The starting design is a 122-residue nanobody set against an Smr domain-containing protein, possibly just one domain of it.

Target: MSRRSLKLDLHPIYNKGDKINEALYGAFDDAEQKKAKELEIICGKGTGQLKKRVLRFLNQKDIRQRYHRVKKDPKNFGRVFVYFKWK

Starting nanobody: QVQLQESGGGLVQAGGSLRLSCAASGTKYSFLSMGWYRQAPGKERELVASILIDGSTKYADSVKGRFTISRDNAKNTVYLQMNSLKPEDTAVYYCAVSHGTPTASDDGFVYWGQGTQVTVSS

In silico complex, binder last:
Amino acid sequence: MSRRSLKLDLHPIYNKGDKINEALYGAFDDAEQKKAKELEIICGKGTGQLKKRVLRFLNQKDIRQRYHRVKKDPKNFGRVFVYFKWK
Amino acid sequence: QVQLQESGGGLVQAGGSLRLSCAASGTKYSFLSMGWYRQAPGKERELVASILIDGSTKYADSVKGRFTISRDNAKNTVYLQMNSLKPEDTAVYYCAVSHGTPTASDDGFVYWGQGTQVTVSS
């Protein structure tokens, strides 16, 4: 049985906005394919700009329908956790 | 639906070369991670090589210096150039892709090919 948690580390593409958007959409597609419980998005420690971009993505109307909740831990060293509830 | 089409396997004598290809279709997004795994009869499937969208690579120790992984992002295709083949390289080779970034301790590849047989005779 595959793990019910997926990861997306954005560090390799942190400065490539189009690639960031593609990776985020694709990670949601991956999560649906695997029926993952959790997607961990790793944004790094920088200025917080990447984390803000991820949170903005998660607030889009079409994306909000695709997950159950988001955990944003202020102490979490630049990580955002997305949780899913599959039908 | 993402589909993976592997090609390039076959029978080759020891010391020979093969080039594997795997084309992904059914998505408009590039994959961050692409890789090749292999499984010999009675053994566990093992990572052979992986490549990230930025071009960075990882190789199993047993293939370093002999195998080269590459990718063509415009074609959503990953390649494995296998040189100096040995009988112990005999296995079914699988391509695997993910929009995310699997870790070393986590099998996060999501889409898998059907496999292509590579047989290296002495």
């Amino acid at each position: 049985m595959s793990r019910r948690s997926l990861k997306l580390d954005l560090h390799p593409i942190y400065n490539k906005g189009d690639k960031i958007n593609e990776a985020l959409y694709g990670a949601f597609d991956d999560a649906e394919q695997k029926k993952a419980k959790e997607l961990e998005i790793i944004c790094g420690k920088g200025t917080g700009q990447l984390k803000k971009r991820v949170l903005r993505f998660l607030n889009q109307k079409d994306i909000r329908q695709r997950y159950h909740r988001v955990k944003k831990d202020p102490k979490n060293f630049g990580r955002v956790f997305v949780y899913f509830k599959w039908k | 639906q993402v589909q993976l089409q592997e090609s390039g396997g076959g029978l080759v004598q020891a010391g020979g070369s093969l080039r594997l290809s795997c084309a992904a279709s059914g998505t408009k997004y590039s994959f961050l991670s692409m890789g090749w795994y292999r499984q010999a009869p009675g053994k566990e499937r093992e990572l052979v090589a992986s490549i990230l969208i930025d071009g960075s690579t990882k190789y199993a120790d047993s293939v370093k210096g002999r195998f080269t992984i590459s990718r063509d992002n415009a074609k959503n295709t990953v390649y494995l150039q296998m040189n100096s083949l040995k009988p112990e390289d005999t296995a079914v080779y699988y391509c695997a892709v993910s929009h995310g970034t699997p870790t070393a301790s986590d099998d996060g590849f999501v889409y898998w090919g059907q496999g292509t047989q590579v047989t290296v005779s002495s």

Numbering is sequential along each chain, not by an antibody scheme. The nanobody's CDR3 runs along the target's K7–D9 strand and meets the helix carrying G26, D30, Q33 and K34. CDR1 rests near target I13 and E22–Y25, while CDR2 touches target P12. Nothing here was measured in a lab: structures and outcomes alike are computed predictions. Every swap is in the nanobody, and each mutant is compared with the template, the best design so far.

Q: CDR3's G100 hydrogen-bonds to target D30 through its backbone. What is the predicted verdict on G100T: help, hindrance or neither?

A: A help, and this becomes the template. Threonine keeps that bond, adds another to D30 and packs against target L6, A27 and D30. It probably fills space between strand and helix while offering the aspartate a hydroxyl.

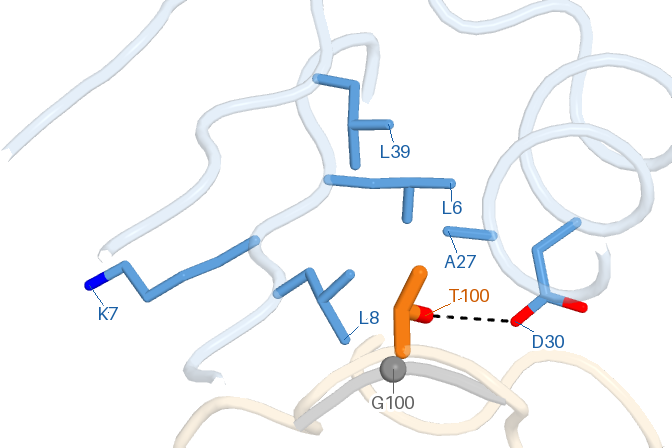
G100T among target L6, A27 and D30, with the old residue gray, the new one orange and the target's residues blue. Dashes in these pictures mark polar contacts in a single prediction; the text follows the consensus of the predictions, so the two can differ.

Q: CDR3's V110 lies against target D30, Q33 and K34. Is V110A a predicted improvement?

A: No, a step backward. Alanine loses Q33, and neighboring Y111 loses a hydrogen bond it makes to target D30 in the template. These losses seem to outweigh a new backbone bond from F109 to target K34.

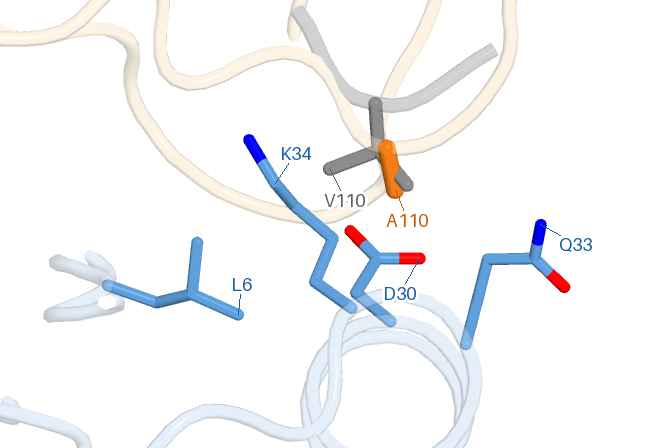
V110A beside target D30, Q33 and K34.

Q: CDR1's S30 makes a backbone bond to target E22, and CDR3's G108 grazes target R3. Should S30I and G108L, together with V110A, make the binder stickier?

A: No, far less sticky in the model. I30 adds packing on target K19 and E22, but L108 finds no lasting partner and V110A brings the same losses as before. The contacts don't explain the deeper drop.

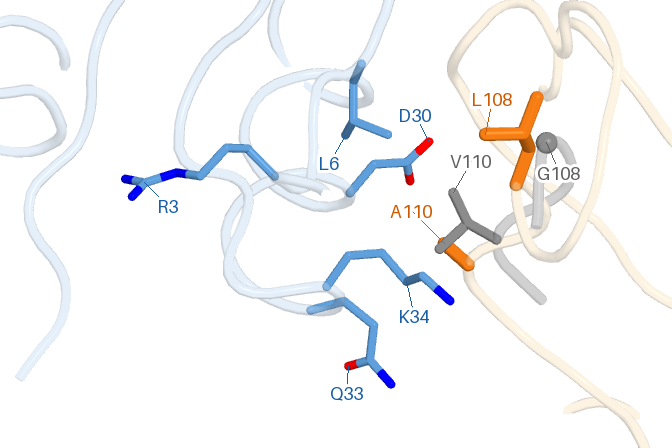
V110A and G108L with target R3, D30, Q33 and K34.

Q: CDR2's I53 brushes target I13 and K19, while Y111 bonds to target D30 and leans on Q33. If the template acquires I53L and Y111L, which way would predicted binding move?

A: Sharply downward. L53 packs more closely on its two partners, but L111 loses touch with the target. Losing tyrosine's reach and hydroxyl is the likelier cause.

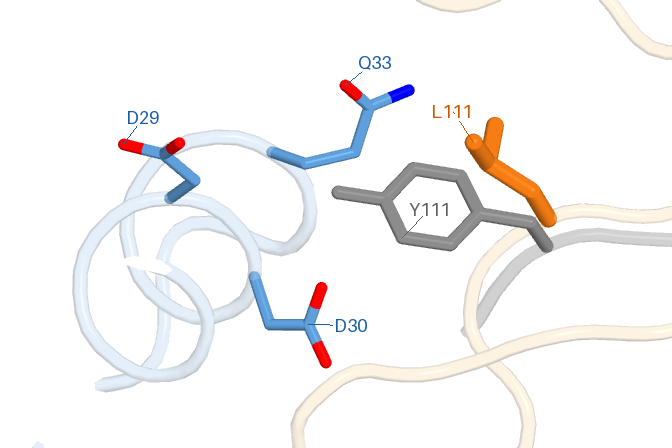
Y111L near target D29, D30 and Q33.

Q: In CDR3, H99 and T100 grip the target helix around D30, and T101 bonds to the target strand at K7 and D9. Are H99T, T100D and T101N expected to help, hinder or do neither?

A: They hinder greatly, and the model cannot place this mutant reliably. An aspartate beside target D30 may be repelled, though the three swaps cannot be separated.

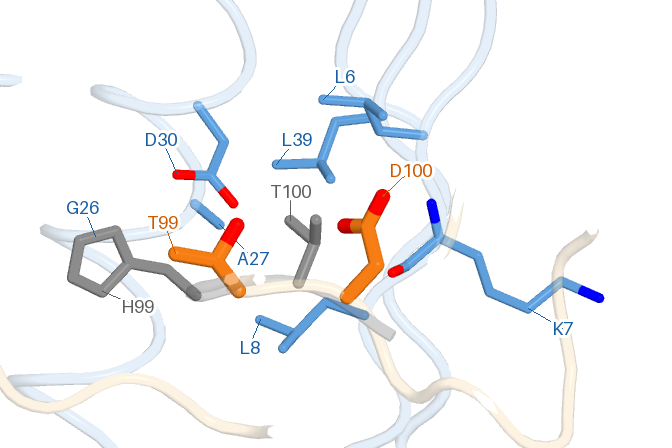
T100D and H99T laid onto the earlier design's pose, near target L6, G26, A27 and D30.

Q: With S30 bonded to target E22 and G108 skimming target R3, are S30I and G108L alone a predicted improvement?

A: No, they are on par. I30 packs against target K19, E22 and A23, and L108's backbone bonds to R3, without net benefit. This points to V110A as necessary for the earlier triple mutant's drop.

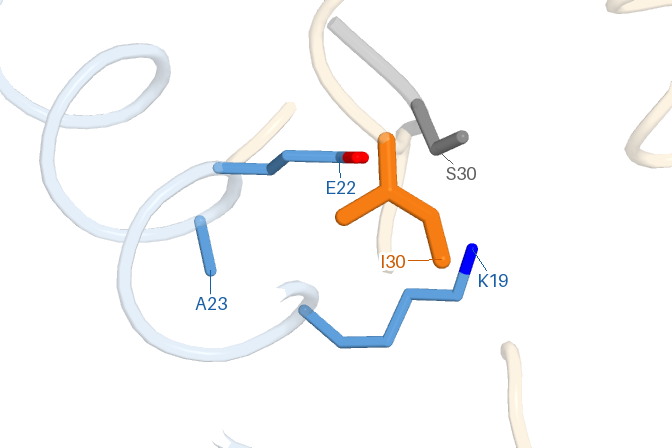
S30I beside target K19, E22 and A23.

Q: CDR1's L32 lightly touches target L8 and D9, and CDR3's S105 has no lasting contact. Should L32I with S105N be stickier?

A: No, the prediction is about equally sticky. I32 settles against target L8, I13 and Y14, while N105 stays unengaged. One greasy side chain apparently serves about as well as the other.

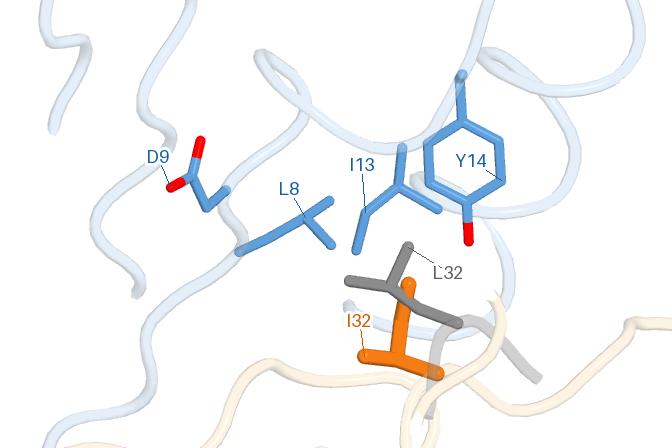
L32I with target L8, I13 and Y14.

Q: I53 skims target I13 and K19. T101 pairs backbone to backbone with target K7, packs on D9 and bonds to D9's backbone. Where would I53V and T101I send predicted binding?

A: Downward. V53 only brushes I13. I101 keeps the pairing and packing but loses the bond to D9, suggesting that threonine's hydroxyl matters beyond its branched shape.

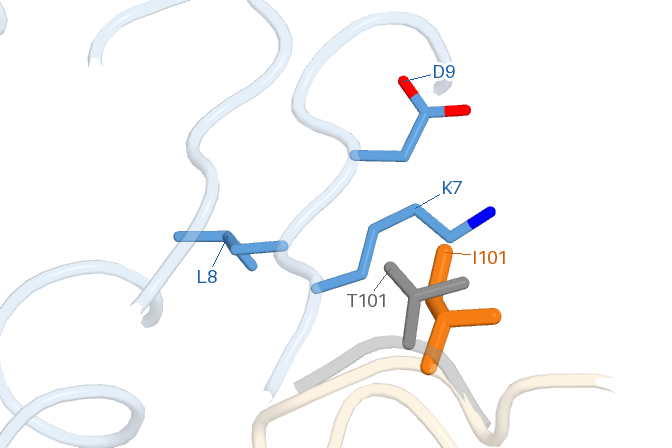
T101I along target K7, L8 and D9.

Q: L32 and T101 both meet the target strand, and CDR3's D107 grazes target R3. What is the computed verdict on L32F, T101M and D107N?

A: A large hindrance. F32 packs on target L8 and I13, but M101 lacks the bond to D9's backbone, N107 leaves R3, and Y111 releases target D30. Added greasy contact seemingly cannot repay these polar losses.

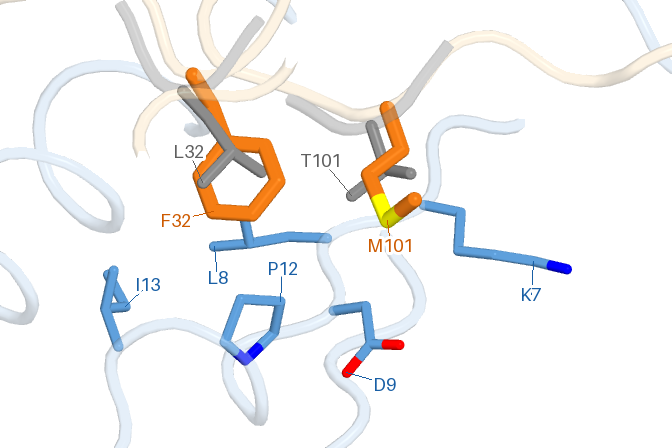
T101M and L32F near target K7, L8, D9 and I13.

Q: L32 and T101 adjoin the target strand, while H99 rests on target G26 and D30. Do L32R, H99N and T101W improve on the template in the model?

A: No, a long step backward. N99 gains a bond to D30, but R32 makes only glancing contacts and W101 retains just the K7 pairing. Nanobody D54 and Y111 also lose contacts. Tryptophan may be too bulky here.

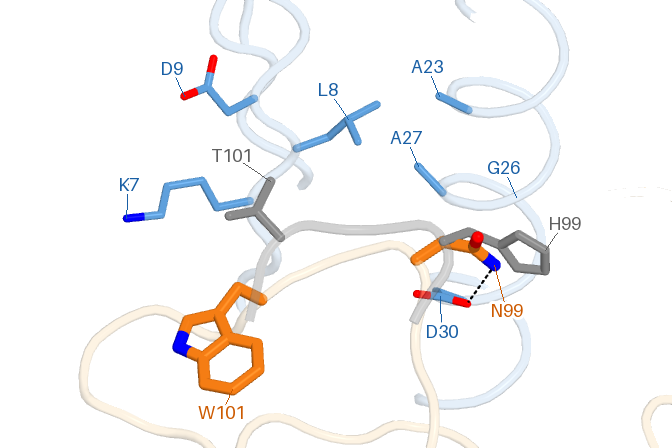
H99N and T101W with target K7, D9, G26 and D30.

Q: S30 bonds to target E22. In CDR3, S98 now only grazes target D30, and F109 has no lasting contact. Should S30I, S98A and F109Y make the binder stickier?

A: Yes, it is predicted to be stickier, and all three carry forward. I30 packs on target K19 and E22, A98 still grazes D30, and Y109 brushes target R3 and K34. Nanobody Y29, I53 and D106 gain packing too. Since S30I gave no gain alongside G108L, it cannot simply take the credit.

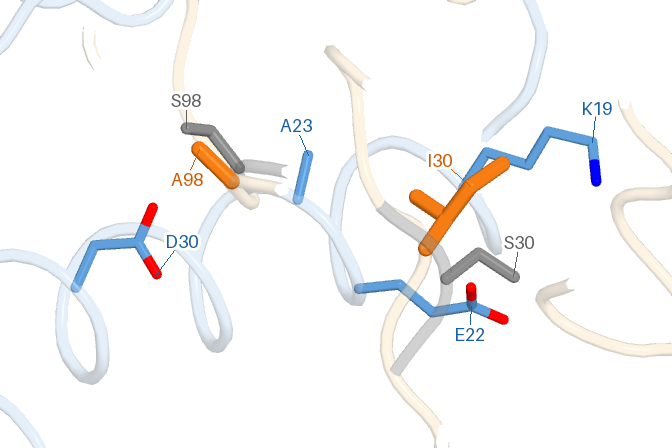
S30I and S98A with target K19, E22, A23 and D30.

Q: CDR1's F31 has no stable target contact, and V110 still rests on target D30, Q33 and K34. With F31I and V110A, which way would predicted binding move?

A: Upward, giving a new template. A110 keeps all three partners this time, and D107 gains a backbone bond to K34, though some packing elsewhere fades. I31 stays unengaged, so any effect it has is probably indirect, through loop shape.

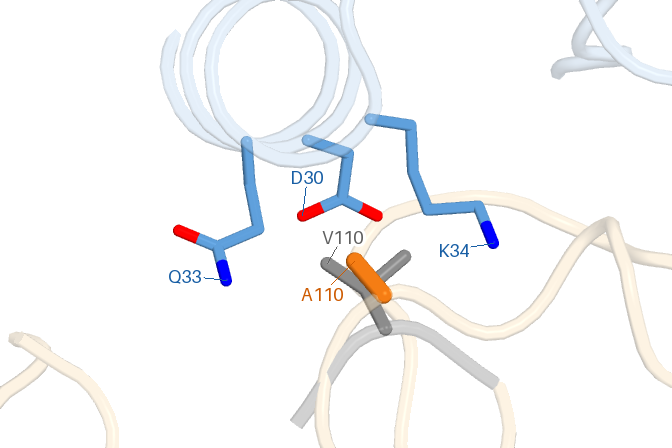
V110A against target D30, Q33 and K34.

Q: T100 sits on target A27 and D30, and T101 now bonds to the backbone of both target K7 and D9. Are T100H and T101R a predicted help, a hindrance or neither?

A: A large hindrance. H100 keeps the D30 bonds but trades A27 for target L6, and R101 retains only the K7 pairing. CDR1 loses contacts too, hinting that the larger residues shift the whole binder.

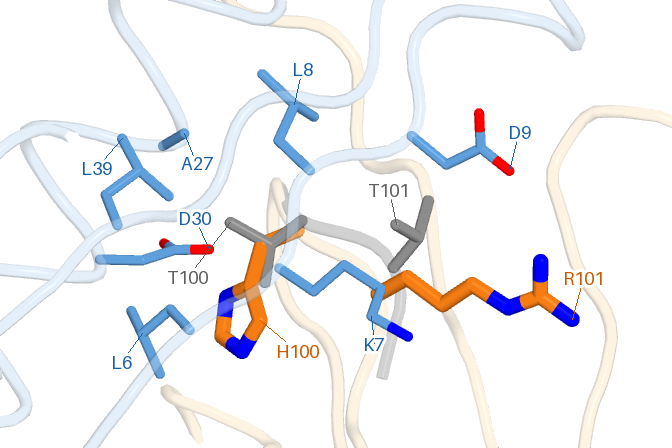
T100H and T101R among target L6, K7, D9, A27 and D30.

Q: CDR3's P102 skims target K7, and A110 touches target D30, Q33 and K34. Is P102V with A110V a predicted improvement?

A: No, it is on par. V102 has no lasting contact, and V110 keeps alanine's partners. The preference at 110 seems to depend on the surrounding sequence.

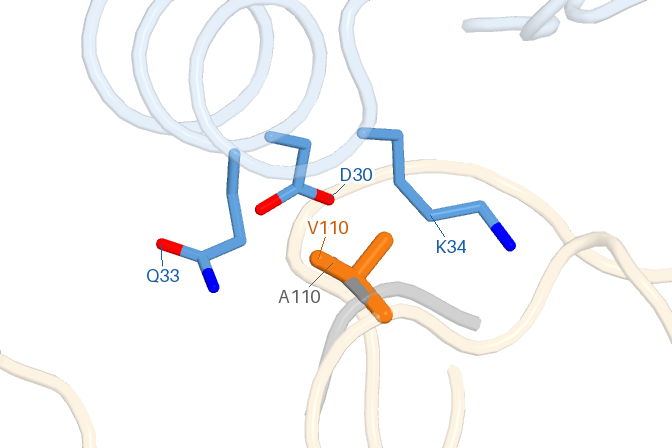
A110V beside target D30, Q33 and K34.

Q: I30 packs on target K19, E22 and A23, while T101 and P102 follow the target strand. Should I30L, T101R and P102T be stickier?

A: No, far less sticky by prediction. L30 shifts toward target I13, giving up E22 and A23, and T102 is unengaged. R101 forms a salt bridge with target D9, which apparently cannot offset the losses, including threonine's side-chain bonds.

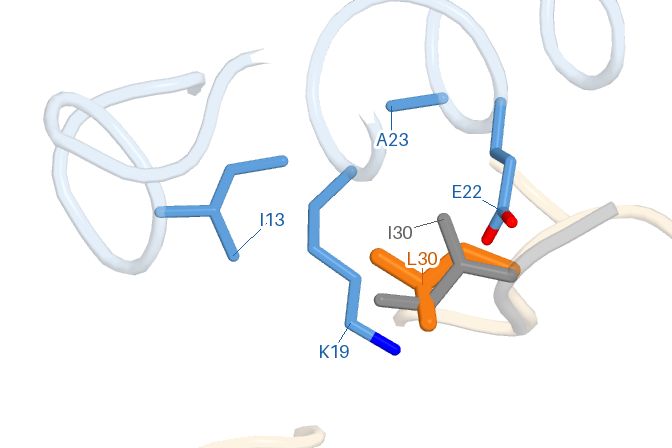
I30L near target I13, K19, E22 and A23.

Q: P102 grazes target K7, and Y111 leans on target Q33. Where would P102L and Y111F take predicted binding?

A: Downward. F111 still packs on Q33, L102 is unengaged, and T101 loses one bond to K7. Y111's missing hydroxyl could matter, though it has no steady target bond in this template.

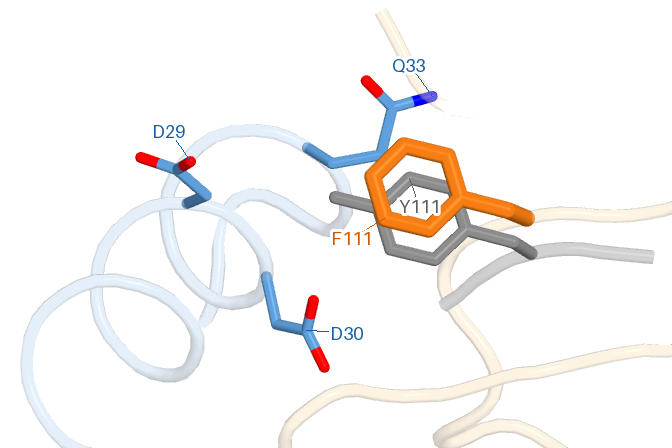
Y111F near target D29, D30 and Q33.

Q: P102 makes only that light contact with target K7. What is the computed verdict on P102V alone?

A: Neither help nor hindrance. Valine is unengaged, and the surrounding contacts change just as with P102L and Y111F, so those changes alone probably do not explain that drop. A110V also looks neutral here, making F31I the likelier source of the earlier gain, though it is never tested alone.

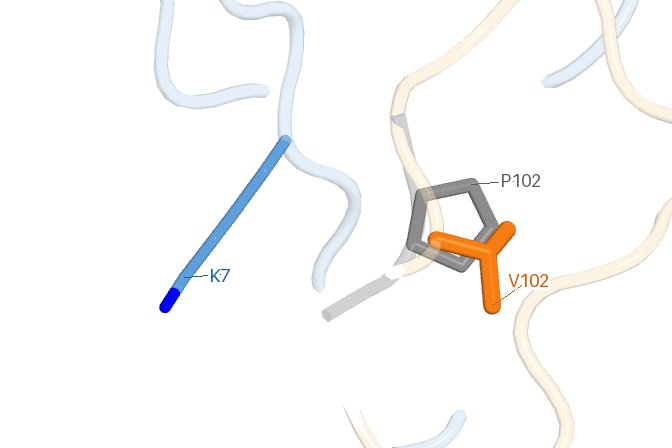
P102V beside target K7.

The best design is the mutant that adds F31I and V110A. It carries S30I, F31I, S98A, G100T, F109Y and V110A, and its confidently modelled interface is predicted to be far better than the starting one.

Final nanobody: QVQLQESGGGLVQAGGSLRLSCAASGTKYIILSMGWYRQAPGKERELVASILIDGSTKYADSVKGRFTISRDNAKNTVYLQMNSLKPEDTAVYYCAVAHTTPTASDDGYAYWGQGTQVTVSS

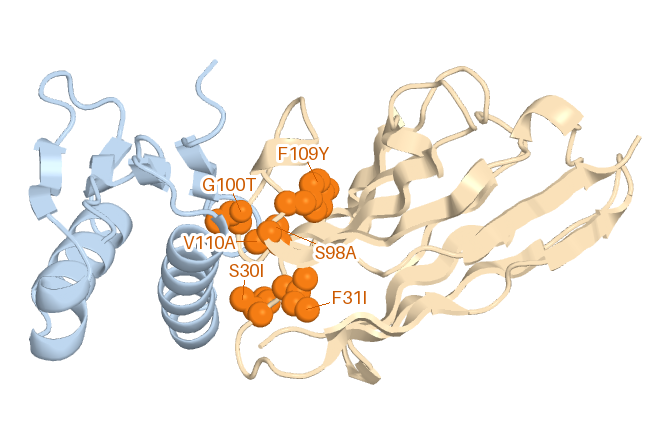
The final complex, target pale blue and nanobody pale orange, with side chains that differ from the start as orange spheres.

For this target, the predictions favor a CDR3 that bridges strand and helix with compact hydrogen-bonding residues. Nanobody H99 and T100 hold target D30, while T101's backbone and hydroxyl hold the K7–D9 strand. In CDR1, Y29 and I30 cover the helix around target E22, and leucine or isoleucine suits position 32 beside target I13. Tyrosine is favored at 111 against target Q33, next to a small nonpolar residue at 110, where alanine matches valine only in the later template. Position 102 tolerates valine.

The predictions argue against acidic or bulky residues at 100, losing tyrosine at 111 and, most consistently, replacing T101, although each of these was tried only alongside other swaps. Extra packing or a new salt bridge does not by itself improve predicted binding.